The binder covers a patch of strands and neighbouring loops on the C1q domain of human collagen alpha-2(VIII). The strands present a tryptophan and two tyrosines, the loops supply a mostly polar rim, and the binder's second and third helices lie across them. All structures and binding effects here come from computation, not from experiment.

Target sequence: SAHATPAFTAVLTSPFPASGMPVKFDRTLYNGHSGYNPATGIFTCPVGGVYYFAYHVHVKGTNVWVALYKNNVPATYTYDEYKKGYLDQASGGAVLQLRPNDQVWVQMPSDQANGLYSTEYIHSSFSGFLLCPT

Starting binder, 72 residues: NRLRELLRELKRLVAQGQDSSAAKAAIEVAERFFKRLEASGGGSSEAREEEAALYTTVRRIFDRALRKRRRQ

Co-folded model of the target and the binder:
């Protein structure tokens, strides 16, 4: 459209981000309306409405538990086991109603399940977009 | 409360030797949820949605731990 719709896809390019804080997907493939900040890993809602978010994470070394957070409260959880010799992928997402300045991010809530893996060529990712303004 | 009951059963499996990183993570996250629920007074629709999502994940971890114990 003539005005960029809030939408983004970001990828993680290095392994094993810290648990207990937003995962910083450091490279954007698209970042319309500049709602996603790759320095923090946080999407800040620029237009109130109904949004869809998805994440896809690779698992290596230890199990992975990730959650989609809205304003520091987990909305949905995804868990997968690491299996030696495999590079598995786990995915999750949710539809969320947001007000302007609501924040959404992906975070591993426990250091006991923090095996989120990426490299320059094997990407975990985080995406979101506006479905309908309200 | 289904999640509280499930957490108790998972703790029993851990005490009986099913002490895994998955079980530790599940206990930690569920206990943190209950602390937040107590602090907030409970009952919001967001809290109920989080509880349901958390139950699903913890249930999966519990069922896997139970299967591993039965094979041992």

At the start, binder residues Ala25, Ala26 and Val29 in helix 2 and Leu54, Thr57 and Ile61 in helix 3 surround the target's Trp65. Off to one side, binder Arg64 forms a salt bridge with target Glu81.

The first candidate, S21K, ranks better than the start and becomes the working design. In helix 2, Ser21 hydrogen bonds to the target's Asn63, whereas the lysine only grazes target Thr62 and Gln112. Binder Lys24 also stops packing against Gln112. These contacts do not explain the gain.

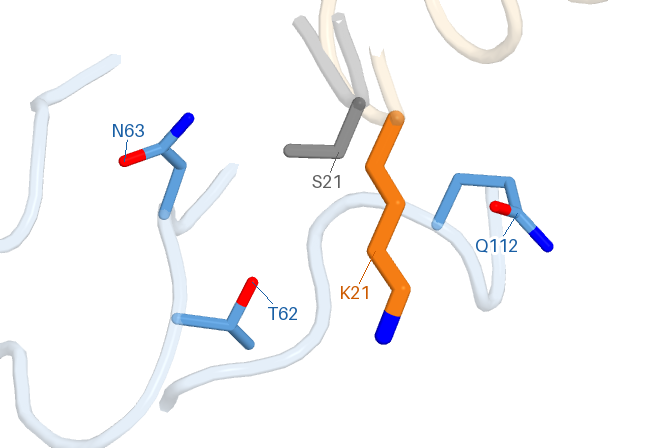
S21K beside target Thr62, Asn63 and Gln112, with the old side chain in gray, the new one in orange and target residues in blue. Dashes in these pictures mark polar contacts in a single prediction; some don't hold up in repeat predictions, and the text doesn't count them.

With L54F, predicted affinity falls. Leu54 in helix 3 rests against the target's Trp65 and Tyr77, and the phenylalanine version cannot be placed reliably on the target. A rigid ring may fit against these aromatics less easily than leucine, which stays.

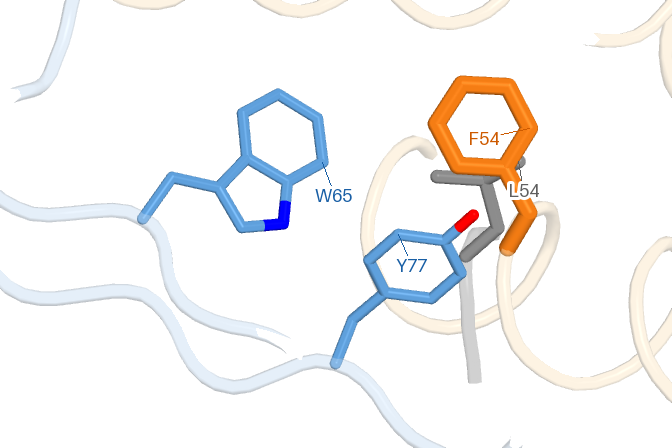
L54F with target Trp65 and Tyr77.

A26T scores below the working design. Ala26 in helix 2 touches the target's Trp65 with only a methyl group for a side chain. The candidate has no dependable pose to inspect, but threonine's added branch and hydroxyl plausibly sit badly so close to the ring.

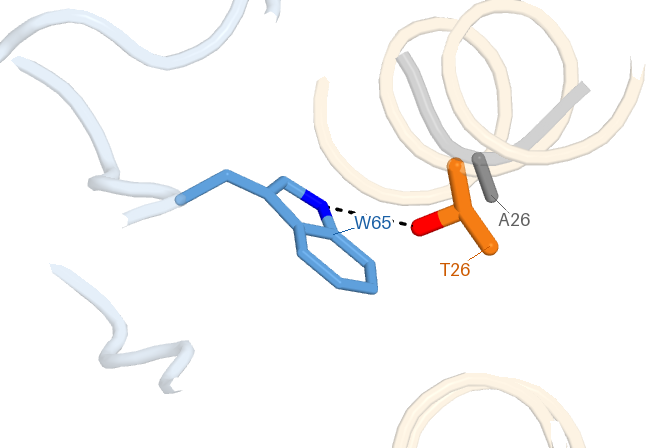
A26T next to target Trp65.

A25L is a far poorer predicted binder. Binder Ala25 is tucked against target Trp65 and Gln112, and with leucine there the modelled complex becomes uncertain. The likely reading is that helix 2 approaches too closely here to admit a large side chain. Both alanines are retained.

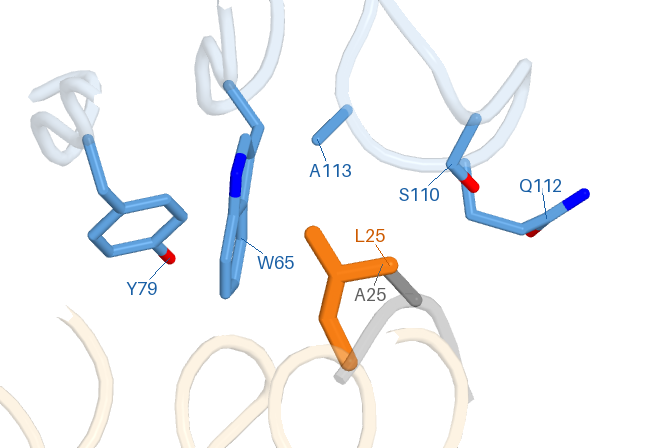
A25L among target Trp65, Tyr79, Ser110, Gln112 and Ala113.

R32L leaves the ranking about where it is. Arg32 in helix 2 donates a hydrogen bond to the backbone of target Pro109, a residue that leucine merely brushes. Meanwhile binder Lys24 regains its packing against target Gln112. The hydrogen bond seems either dispensable or offset, and the change is not adopted.

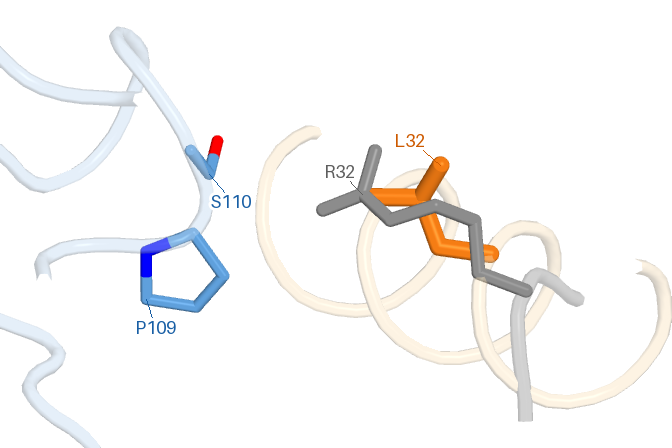
R32L near target Pro109 and Ser110.

T57W ranks far worse than the working design. Thr57 in helix 3 lies against the target's Trp65 and Tyr79, while the tryptophan candidate finds no convincing binding position. Its double ring probably needs more room than this spot offers.

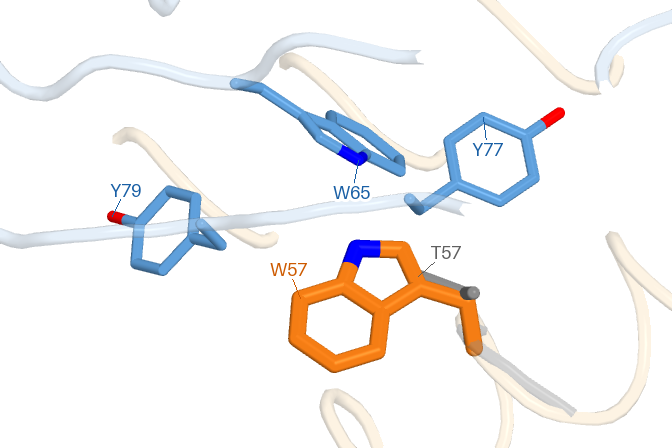
T57W with target Trp65, Tyr77 and Tyr79, the old binder overlaid on the new pose.

At the same position, T57Y also scores far below the working design. Threonine's packing against target Trp65 and Tyr79 again gives way to an unreliable pose. A single ring with a hydroxyl appears to be too bulky as well, and the working design still carries only S21K.

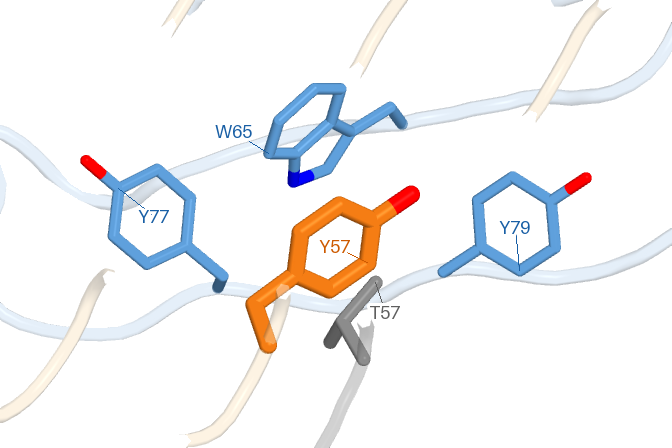
T57Y with target Trp65, Tyr77 and Tyr79.

With A53Q, predicted affinity rises sharply. Ala53 in helix 3 hardly reaches the target's Tyr77. Glutamine extends to the target strand, packing against Thr76 and hydrogen bonding both to it and to the backbone of Tyr77. Its amide can donate and accept hydrogen bonds, which suits exposed polar groups on a strand and probably accounts for the gain. Elsewhere, binder Lys24 picks up target Gln112, while binder Ala26 and Ile61 lose their packing against target Trp65. The change is carried forward.

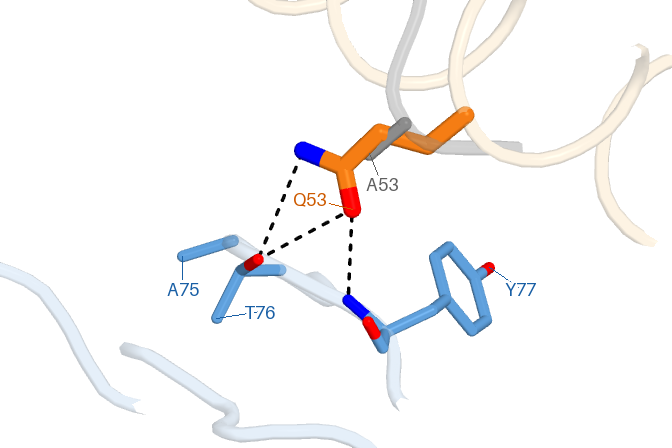
A53Q alongside target Ala75, Thr76 and Tyr77.

T57F, made on this new working design, ranks far worse. Phenylalanine keeps threonine's contacts with target Trp65 and Tyr79 and adds Tyr77, but the contacts of helix 2 are rearranged. Binder Ala22 gains packing and a backbone hydrogen bond with target Tyr79, and binder Val29 meets target Ser110. In exchange, binder Lys24 and Ala25 come off target Gln112, and binder Glu28 no longer packs against Ser110. The ring may force the binder to sit differently, at a cost the added contacts do not repay.

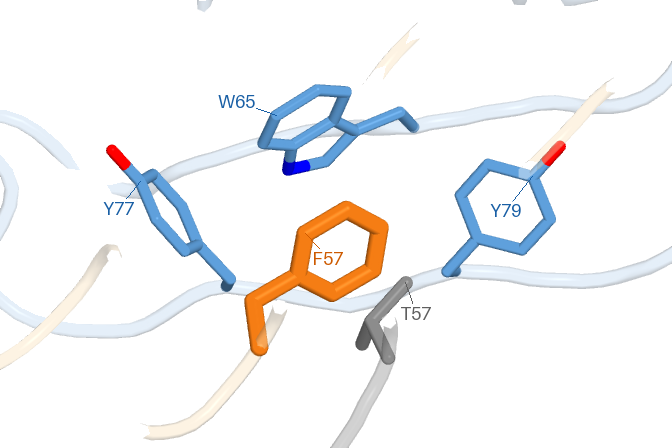
T57F with target Trp65, Tyr77 and Tyr79.

A22Y scores about level with the working design. Ala22 in helix 2 only skims target Asn63 and Tyr79. Tyrosine hydrogen bonds to the target's Thr62 and Asn63 backbone, and packs against its Asn63, Gln112 and Ala113. Binder Lys21 and Arg60 also gain hydrogen bonds, to target Thr62 and the Tyr79 backbone respectively. However, binder Lys24 loses target Gln112, and binder Glu28 loses both its bond and its packing with target Ser110. Gains and losses seem to cancel, and alanine stays.

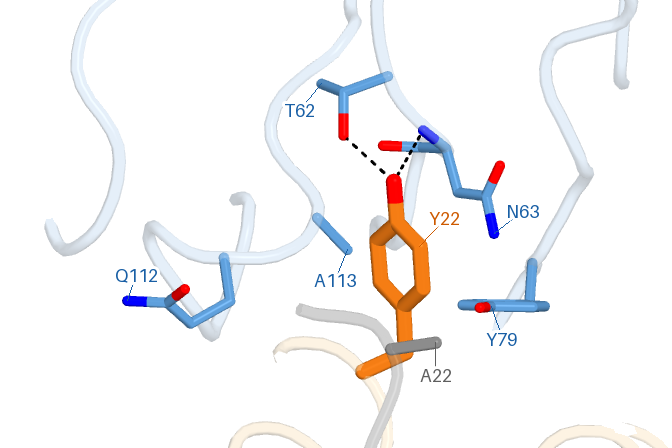
A22Y among target Thr62, Asn63, Tyr79, Gln112 and Ala113.

T57I is slightly superior by the score and joins the working design. Isoleucine preserves the packing against target Trp65 and Tyr79 and adds Tyr77, with no contacts altered elsewhere. Phenylalanine reaches the same residues, so shape is the likely difference. Isoleucine branches at the same carbon as threonine and adds a little nonpolar surface without the bulk of a ring.

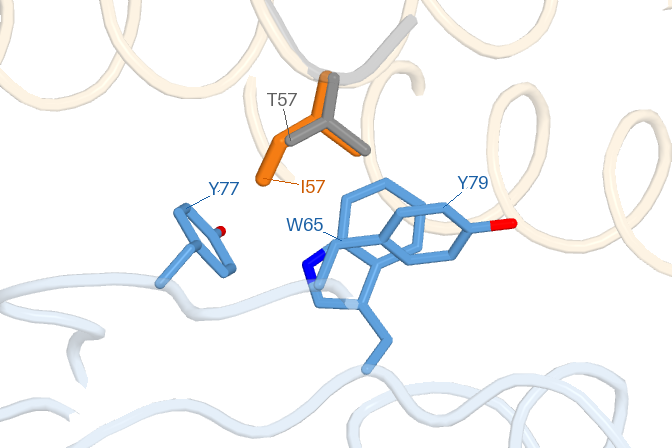
T57I with target Trp65, Tyr77 and Tyr79.

E28H makes little difference to predicted affinity. Glu28 in helix 2 hydrogen bonds to and packs against target Ser110, but sits near the like charge of target Asp111. Histidine keeps both Ser110 contacts without the negative charge, and binder Gln53 gains a bond to the backbone of target Ala75. Binder Leu54, Ile57 and Arg64 lose packing against target Trp65, Tyr77 and Glu81 respectively, which may offset any benefit. Glutamate is kept.

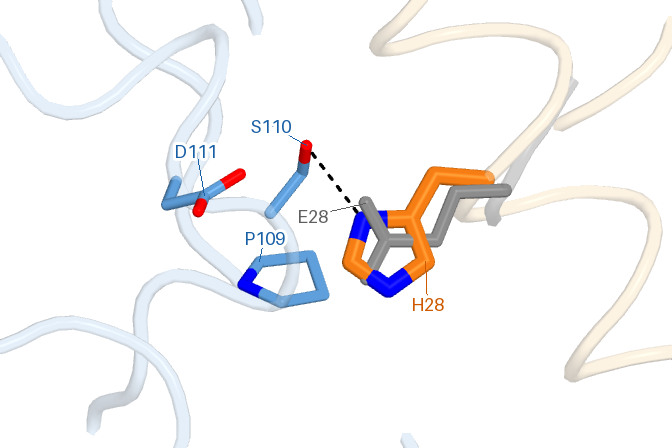
E28H beside target Pro109, Ser110 and Asp111.

E28I is a poorer predicted binder than the working design. Isoleucine cannot form glutamate's hydrogen bond and makes only glancing contact with target Ser110 and Gln112. Binder Ala26 and Arg60 gain packing against target Trp65 and Glu81, while binder Leu54 and Ile57 lose the same contacts as with histidine. That comparison suggests the hold on Ser110 matters more than removing the charge.

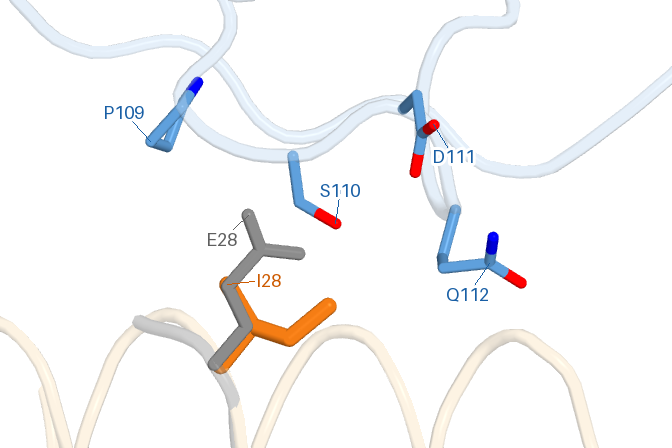
E28I beside target Pro109, Ser110, Asp111 and Gln112.

I61Y sends predicted affinity steeply down. At this helix 3 position, both isoleucine and tyrosine pack against target Tyr79. The candidate even adds hydrogen bonds from binder Gln53 to the target's Ala75 backbone and from binder Arg60 to Tyr79, and binder Ala26 returns to target Trp65. The contacts leave the drop unexplained, and isoleucine remains.

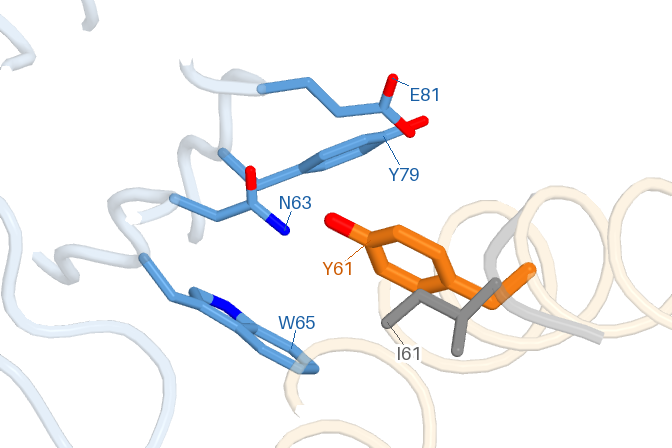
I61Y among target Asn63, Trp65, Tyr79 and Glu81.

R36I is inferior by the score and is set aside. Arg36 in helix 2 leans on the target's Pro74, whereas isoleucine holds no lasting contact with the target. Binder Gln53 gains a bond to the backbone of target Ala75, but this apparently does not make up for the shorter reach.

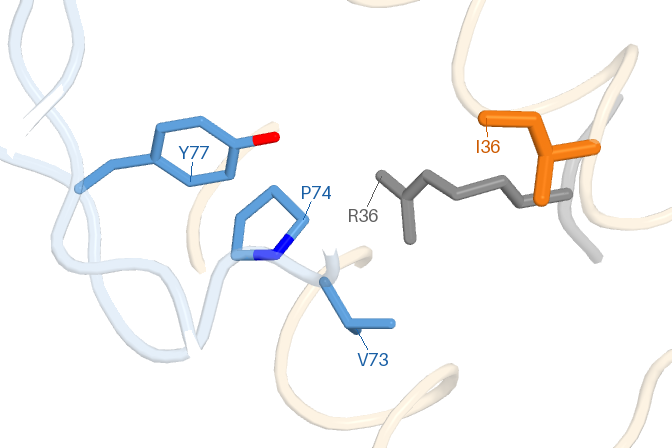
R36I near target Val73, Pro74 and Tyr77.

The best design overall is S21K/A53Q/T57I, which ranks far better than the start and has a confidently predicted interface.

Final binder: NRLRELLRELKRLVAQGQDSKAAKAAIEVAERFFKRLEASGGGSSEAREEEAQLYTIVRRIFDRALRKRRRQ

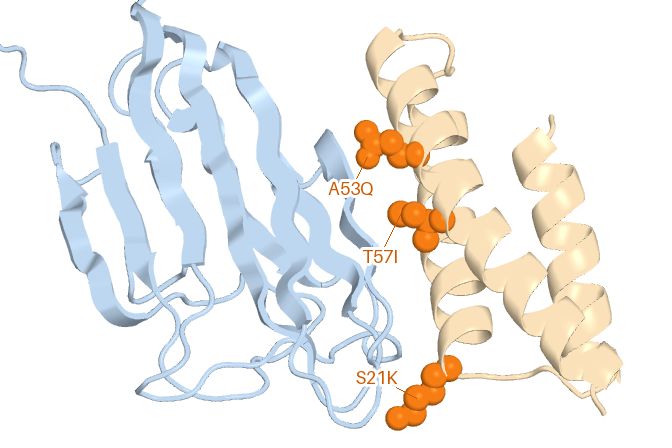
The whole final complex, with the target in pale blue, the binder in pale orange and the side chains changed by S21K/A53Q/T57I as orange spheres.

Against this target, the predictions favor a compact aliphatic surface over its Trp65, Tyr77 and Tyr79, supplied by binder Ala25, Val29, Leu54, Ile57 and Ile61. Beside that core they favor glutamine at binder position 53, the largest single gain, which bonds to the target strand at Thr76 and Tyr77. Around the binder's rim they prefer lysine over serine at 21, a hydrogen-bonding partner for target Ser110 at 28, and the long arginine at 36 to reach target Pro74. Binder Glu50 and Arg64 keep polar contacts with target Tyr77 and Glu81, though neither they nor Val29 are varied here. Binder positions 22 and 32 tolerate the substitutions tried. What the predictions disfavor in the binder is extra bulk at 25 or 26, isoleucine at 28 or 36, and aromatic rings at 54, 57 or 61, even when a ring brings more contacts.